The binder covers a patch of alkyl hydroperoxide reductase AhpD from Azorhizobium caulinodans made of an extended loop and the helices around it. This surface mixes nonpolar side chains and exposed backbone with several charged residues. All structures and outcomes described here come from computation, not measurement.

Target sequence: MSIEALKTQLPAFAKDVKLNLSALPREDSLTEQQLYGLLVACGYTTRNGTVAQALEAEAAPHLSPAALDAAKAAASIMAMNNVYYRFTHLASNKAYETLPAKLRMSVIGNPGVDKVDFELWSLAVSAMNGCGRCIDAHEAVLREAGLSEAQIQTAVRVGAIIASAAVALEAAGAGFPEAAE

Starting minibinder, 82 residues: GMERVRVTISQYFGNRGSPFPDDDSNDDDFTITYTFIGGGVVIVKVTPTEFSVTYRPDIKEEKELVEKLYKRLKEVVKEILQ

This is the structural model for those sequences.
């Protein structure tokens, strides 16, 4: 399917990436909406159009229109929050922690799907973008909702695999075509 | 008015989220929605005759912060309405 299309574009140096991509549809510790929303949200977080489009195509038969939109919202709103809240966390001047952020983020409170699923996607996106404050906020909500550490770890692992696929594709396209195999 | 309330909310909640006024708010009649990073929501409504805090916490820490905020906001709103 569309994961298979990605794999055919990955050269020999990316063998592990190809094997990790094959494992994604077999993941059984998450619900269908959780898993396929991760593919969409993490795919868009790579900022690689080929990866994002392939993973959305893979996910679309498994997601309602509302869930597809919410996964894209998670990627986009976390792109904003991962910049802002990493800044307030990293800055030595702690005055920024108590100034009004003045950011509109209402989708996080009302995402149009199960909030736990939205939080799981937002956690994985926040891990990919490296915002520790956002990771902790989402993780706390997920744990309170009853998700296990193993389920949370799995969401991050999905994001990590997707990030590696984007880098491998860009490296493969860096002007040096692979020899035919 | 409205900015004073927004600053008060941010002082209490810190880097946990963002306050934003609803579209039809003004300095005498406003609603501020605070969204926590993790999706909890606090709605603060102030009019010449009404003060309310409605909240939907996702974790225990949020509930405790909102209770402290409510006590402080009662004082701030009383001063604004004088």
């Amino acid at each position: 399917m569309s994961i298979e299309a990605l794999k055919t574009q990955l050269p020999a140096f990316a063998k592990d990436v190809k094997l990790n991509l094959s494992a994604l549809p077999r993941e059984d510790s998450l619900t269908e909406q959780q898993l396929y929303g991760l593919l969409v949200a993490c795919g868009y977080t790579t900022r690689n159009g080929t990866v994002a489009q392939a993973l959305e195509a893979e996910a679309a038969p498994h997601l309602s229109p509302a869930a597809l939109d919410a996964a894209k919202a998670a990627a986009s709103i976390m792109a904003m929050n991962n910049v802002y809240y990493r800044f307030t966390h990293l800055a030595s001047n702690k005055a920024y922690e108590t100034l009004p952020a003045k950011l509109r983020m209402s989708v996080i409170g009302n995402p149009g799907v199960d909030k736990v699923d939205f939080e799981l996607w937002s956690l994985a996106v926040s891990a990919m973008n490296g915002c520790g404050r956002c990771i902790d906020a989402h993780e706390a909500v997920l744990r309170e909702a009853g998700l296990s550490e193993a389920q949370i770890q799995t969401a991050v692992r999905v994001g990590a695999i997707i990030a590696s696929a984007a880098v491998a594709l860009e490296a493969a396209g860096a002007g040096f075509p692979e020899a035919a195999e | 008015g409205m900015e004073r309330v927004r600053v008060t909310i941010s002082q209490y909640f810190g880097n946990r989220g963002s306050p934003f006024p609803d579209d039809d708010s003004n300095d005498d009649d406003f609603t501020i929605t605070y969204t926590f990073i993790g999706g909890g929501v606090v709605i603060v409504k102030v009019t010449p005759t009404e003060f309310s805090v409605t909240y939907r916490p996702d974790i225990k820490e949020e509930k405790e912060l909102v209770e402290k905020l409510y006590k402080r906001l009662k004082e701030v709103v009383k001063e604004i309405l004088q």

## Mutant 1: Gly39→Asn

Gly39, in the binder's third strand, makes a backbone hydrogen bond to target Lys115. Changing it to Asn has a strongly negative predicted effect. The binder can no longer be placed reliably on the target, so contacts offer no explanation. The position may need glycine's small size or backbone flexibility.

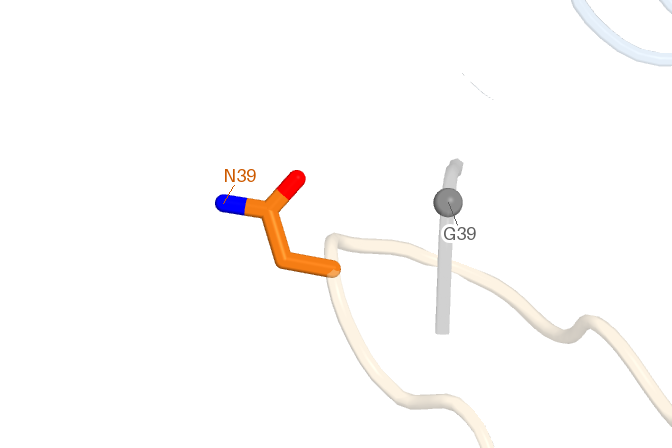
Gly39→Asn, with the old binder overlaid on the new pose, the old residue gray and the new orange; target residues, blue in close-ups, are too distant to appear. In every panel, a dashed line is a polar contact in that particular model; the text counts only contacts that most of the models share.

## Mutant 2: Arg56→Lys and Asp58→Leu

Binder Arg56, in the fourth strand, hydrogen-bonds to the backbone of target Gly109 and lies near the like-charged Lys115. Binder Asp58, in the next loop, forms a salt bridge with that lysine and touches target Val141. The predicted effect is slightly positive, making this the best design so far.

Lys56 has no stable contact and Leu58 only grazes target Glu144. Binder Lys60 gains a backbone hydrogen bond to that glutamate, while binder Ile59 leaves target Ala140. Reduced repulsion may offset the lost bonds, but neither change can be credited alone.

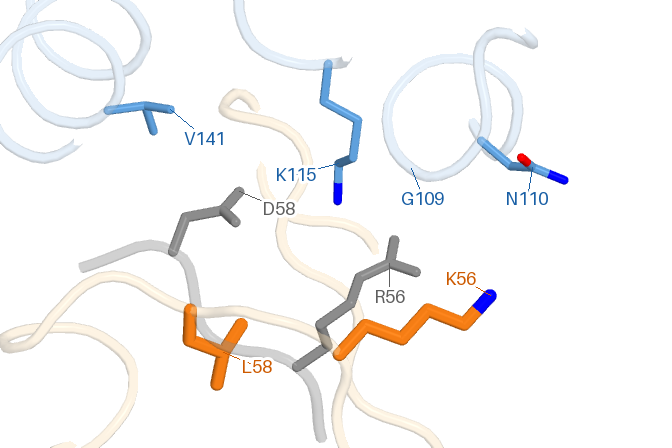
Arg56→Lys and Asp58→Leu beside target Gly109, Asn110, Lys115 and Val141.

## Mutant 3: Gly14→Tyr and Ile37→Asp

Both positions lie in binder loops. Gly14 brushes target Glu97 and Thr98, and Ile37 nestles against target Tyr85, Cys134, Ala137 and His138. Together the changes have a large negative predicted effect, and no dependable binding arrangement emerges. Burying a charge at position 37 could be costly, though the bulky tyrosine may also contribute.

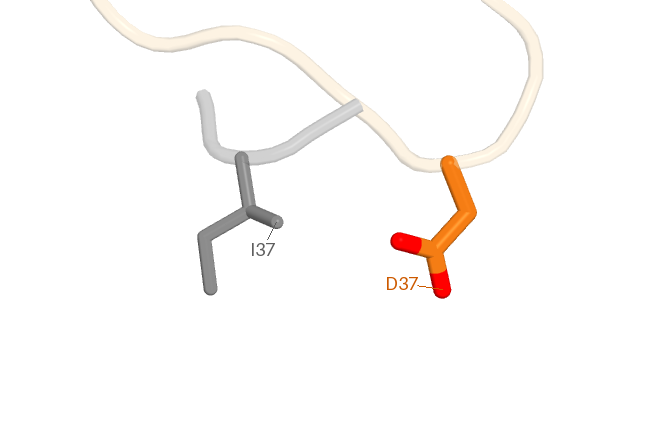
Ile37→Asp, with the old binder overlaid on the new pose and no target residue near enough to draw.

## Mutant 4: Ser18→Trp and Lys45→Arg

Ser18, in the binder's first strand, hydrogen-bonds to the backbone of target Lys102 and Leu103 and touches Leu103 and Met105. Binder Lys45, in the third strand, has no lasting target contact. The predicted effect is strongly negative, leaving the binder's placement uncertain. Tryptophan may not fit where serine did, but this pair cannot separate the two changes.

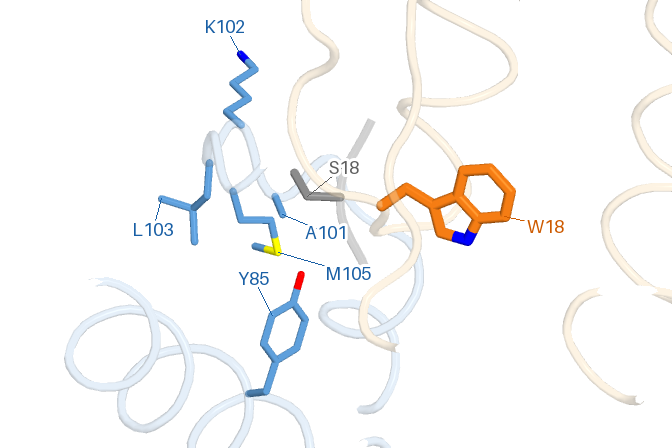
Ser18→Trp with target Tyr85, Lys102, Leu103 and Met105.

## Mutant 5: Arg6→Met

Arg6, in the binder's first helix, rests against target Pro100 and Lys102, bringing two positive charges together. With Met here the predicted effect is positive, and the change joins the best design so far. Met6 still lies against the lysine, suggesting that a long neutral side chain keeps useful contact without the repulsion.

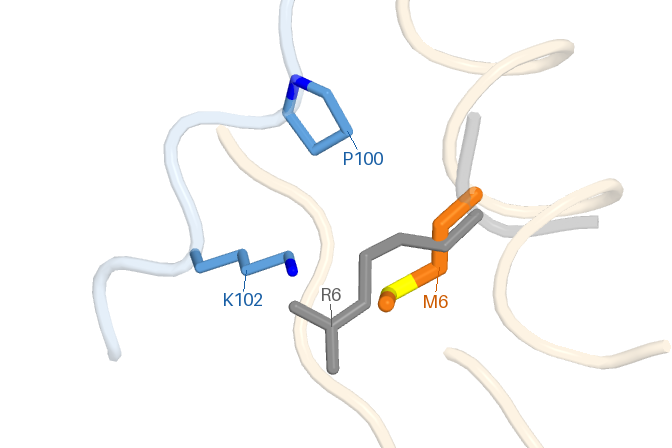
Arg6→Met next to target Pro100 and Lys102.

## Mutant 6: Asn15→Gly

Binder loop residue Asn15 touches and hydrogen-bonds to target Glu97 and Arg133. Glycine has a negative predicted effect and is not kept. The backbone bonds survive, but the side-chain bond to Glu97 and the packing disappear. Binder Ile37 also loses target His138, and binder Arg16 no longer sits near target Arg133. The lost contacts may account for the decline.

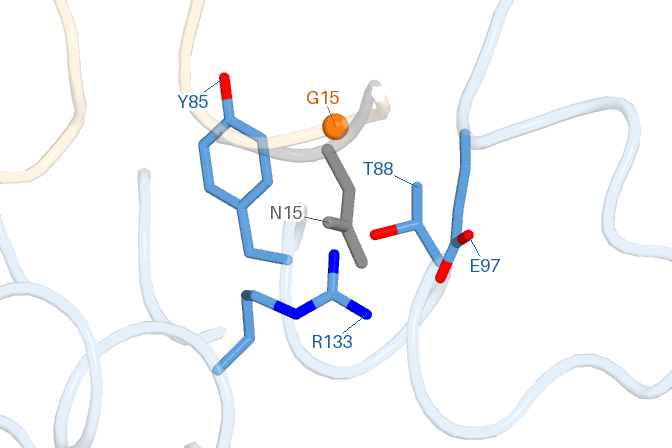
Asn15→Gly among target Tyr85, Thr88, Glu97 and Arg133.

## Mutant 7: Ser10→Gln and Ile59→His

Ser10, in the binder's first helix, touches target Pro100, while binder loop residue Ile59 leans on target Val141 and Glu144. The pair's predicted effect is strongly negative.

Gln10 hydrogen-bonds to the backbone of target Glu97 and Ala101 and contacts Thr98 through Pro100. His59 keeps its neighbors and adds a hydrogen bond to target Glu144. However, binder Asn15 and Lys60 lose their backbone bonds to target Glu97 and Glu144, respectively, and binder Ile37 loses target His138. Either change might gain local contacts by disturbing the wider fit.

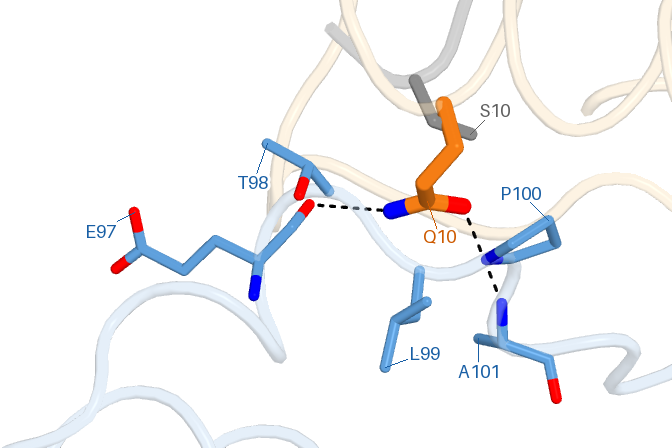
Ser10→Gln along target residues Glu97 to Ala101.

## Mutant 8: Ile37→Gln

Binder Ile37 sits against target Tyr85, Cys134, Ala137 and His138. A large negative predicted effect follows its change to Gln, which retains only Tyr85 and Ala137. Elsewhere, binder Asn15 switches hydrogen-bond partners, binder Glu3 loses its salt bridge to target Lys102, and binder Val7 leaves target Pro100. The site probably prefers a nonpolar side chain, which also fits mutant 3.

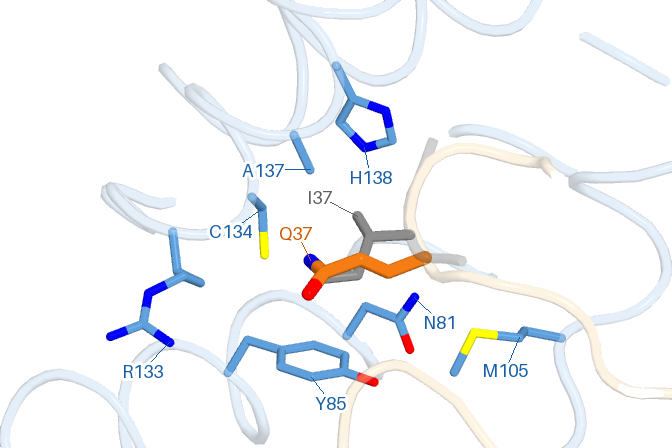
Ile37→Gln surrounded by target residues including Tyr85, Cys134, Ala137 and His138.

## Mutant 9: Pro19→Asp

Pro19, in the binder's first strand, lies against target Pro100. For Asp, the predicted effect is strongly negative. Asp19 merely skims target Lys102, and binder Glu3 and Val7 lose their contacts, although binder Ser10 gains hydrogen bonds to the target backbone. Proline's rigid, nonpolar ring likely helps seat this region on the target loop.

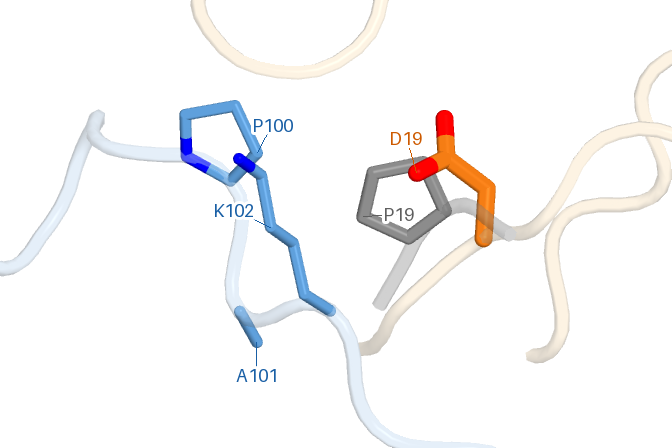
Pro19→Asp facing target Pro100, Ala101 and Lys102.

## Mutant 10: Asn15→Gly and Asp24→Glu

Binder Asn15 engages target Glu97 and Arg133, whereas Asp24, in a binder loop, has no consistent target partner. The predicted effect is roughly neutral, and neither change is kept.

Gly15 again preserves the backbone bonds. Binder Met6 now touches target Pro100, and binder Ser10 and Gln11 reach target Thr98. These contacts might offset the loss seen in mutant 6, but Glu24 makes no stable contact itself, so its role is unclear.

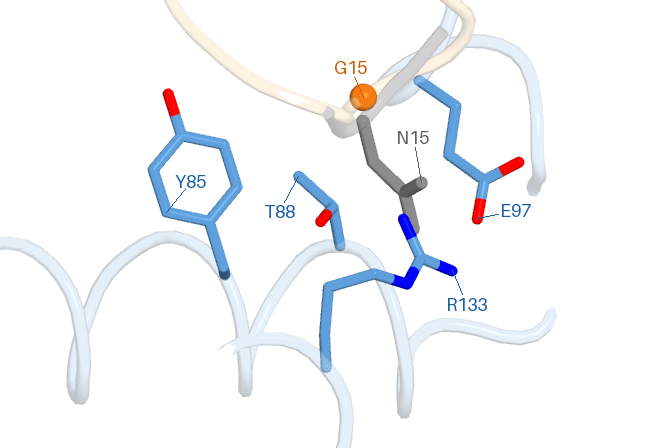
Asn15→Gly in the double mutant, with target Tyr85, Thr88, Glu97 and Arg133.

## Mutant 11: Ser18→Trp

Binder Ser18, which bonds to the backbone of target Lys102 and Leu103, now changes to Trp alone. The predicted effect is strongly negative, with no trustworthy model of the complex. This change is therefore damaging even without Lys45→Arg, probably because it removes the hydroxyl and forces a large ring into a tight space.

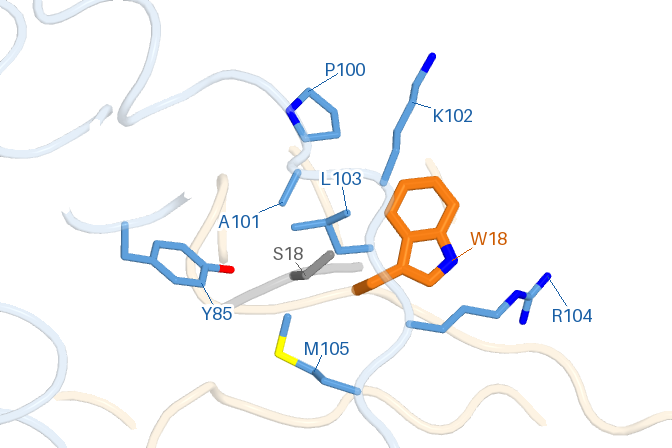
Ser18→Trp beside target Tyr85 and the stretch from Pro100 to Met105.

## Mutant 12: Asn15→Glu

Glutamate replaces binder Asn15, the partner of target Glu97 and Arg133. The predicted effect is negligible, so Asn stays. Glu15 keeps the backbone bonds and packing and adds hydrogen bonds to target Thr88 and His89. It also puts a negative charge near target Glu97, which may cancel those gains.

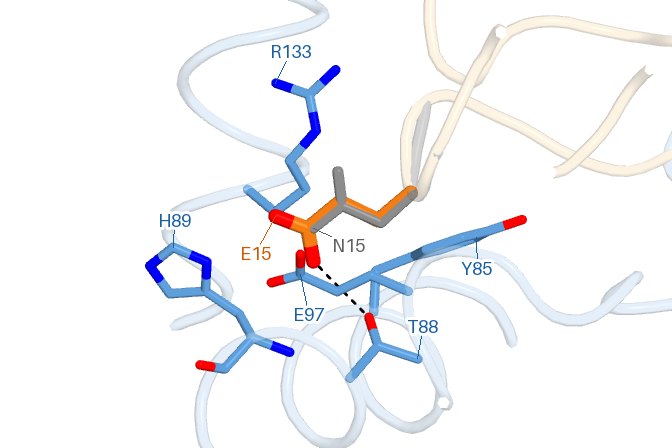
Asn15→Glu with target Tyr85, Thr88, His89, Glu97 and Arg133.

## Mutant 13: Pro57→Asp

Pro57, in a binder loop, makes only glancing contact with target Lys115. Changing it to Asp has a positive predicted effect and gives a new best design so far. Asp57 settles against the lysine and forms a salt bridge. The gain likely comes from giving that lysine an acidic partner, which it lost in mutant 2.

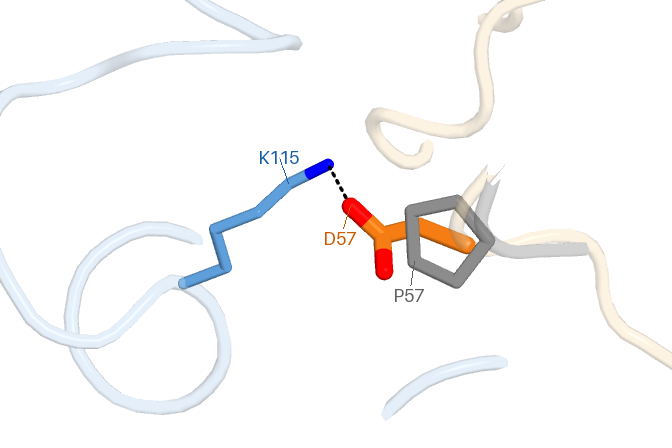
Pro57→Asp beside target Lys115.

## Mutant 14: Asp57→Lys

Binder Asp57, salt-bridged to target Lys115, changes to Lys. Here the predicted effect is negative, and Asp is retained. Lys57 still touches the target lysine, and binder Gly38 gains a backbone hydrogen bond to it, but the salt bridge is gone. This suggests that charge matters here more than contact alone.

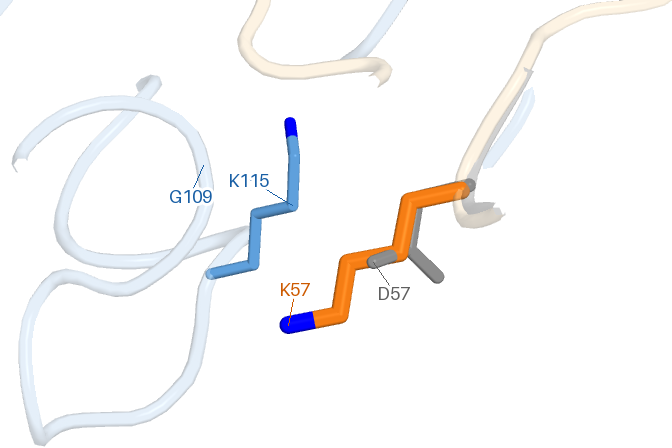
Asp57→Lys near target Gly109 and Lys115.

## The final design

The best design overall is mutant 13, carrying Arg6→Met, Arg56→Lys, Pro57→Asp and Asp58→Leu. Relative to the start, the combined predicted effect is strongly positive, and the interface is modelled with confidence.

Final sequence: GMERVMVTISQYFGNRGSPFPDDDSNDDDFTITYTFIGGGVVIVKVTPTEFSVTYKDLIKEEKELVEKLYKRLKEVVKEILQ

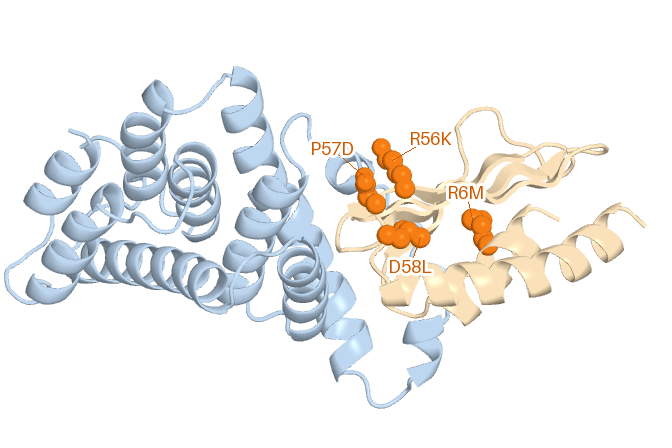
The final complex, with the target pale blue, the binder pale orange and the side chains that differ from the start as orange spheres.

## What this target wants

The predictions favor a binder anchored by nonpolar Ile37 against target Tyr85, Cys134, Ala137 and His138. Along the target loop, they favor a small hydrogen-bonding side chain at binder position 18 and proline at 19, against target Pro100. Binder Phe20 and salt bridges from binder Glu3 and Asp23 to target Lys102 and Arg104 also line this loop, though none is varied here.

Near the target's lysines, the predictions favor an acid at binder position 57, facing Lys115, and neutral Met over Arg at position 6, near Lys102. Binder position 15 is more tolerant, keeping its backbone bonds as Asn, Glu or Gly, although Gly alone fares worse.

The changes to avoid, on these predictions, are polar or charged residues at binder position 37, bulk at 18, an acid at 19, Asn in place of Gly39, positive charge at 6 or 57, and Gln10 combined with His59.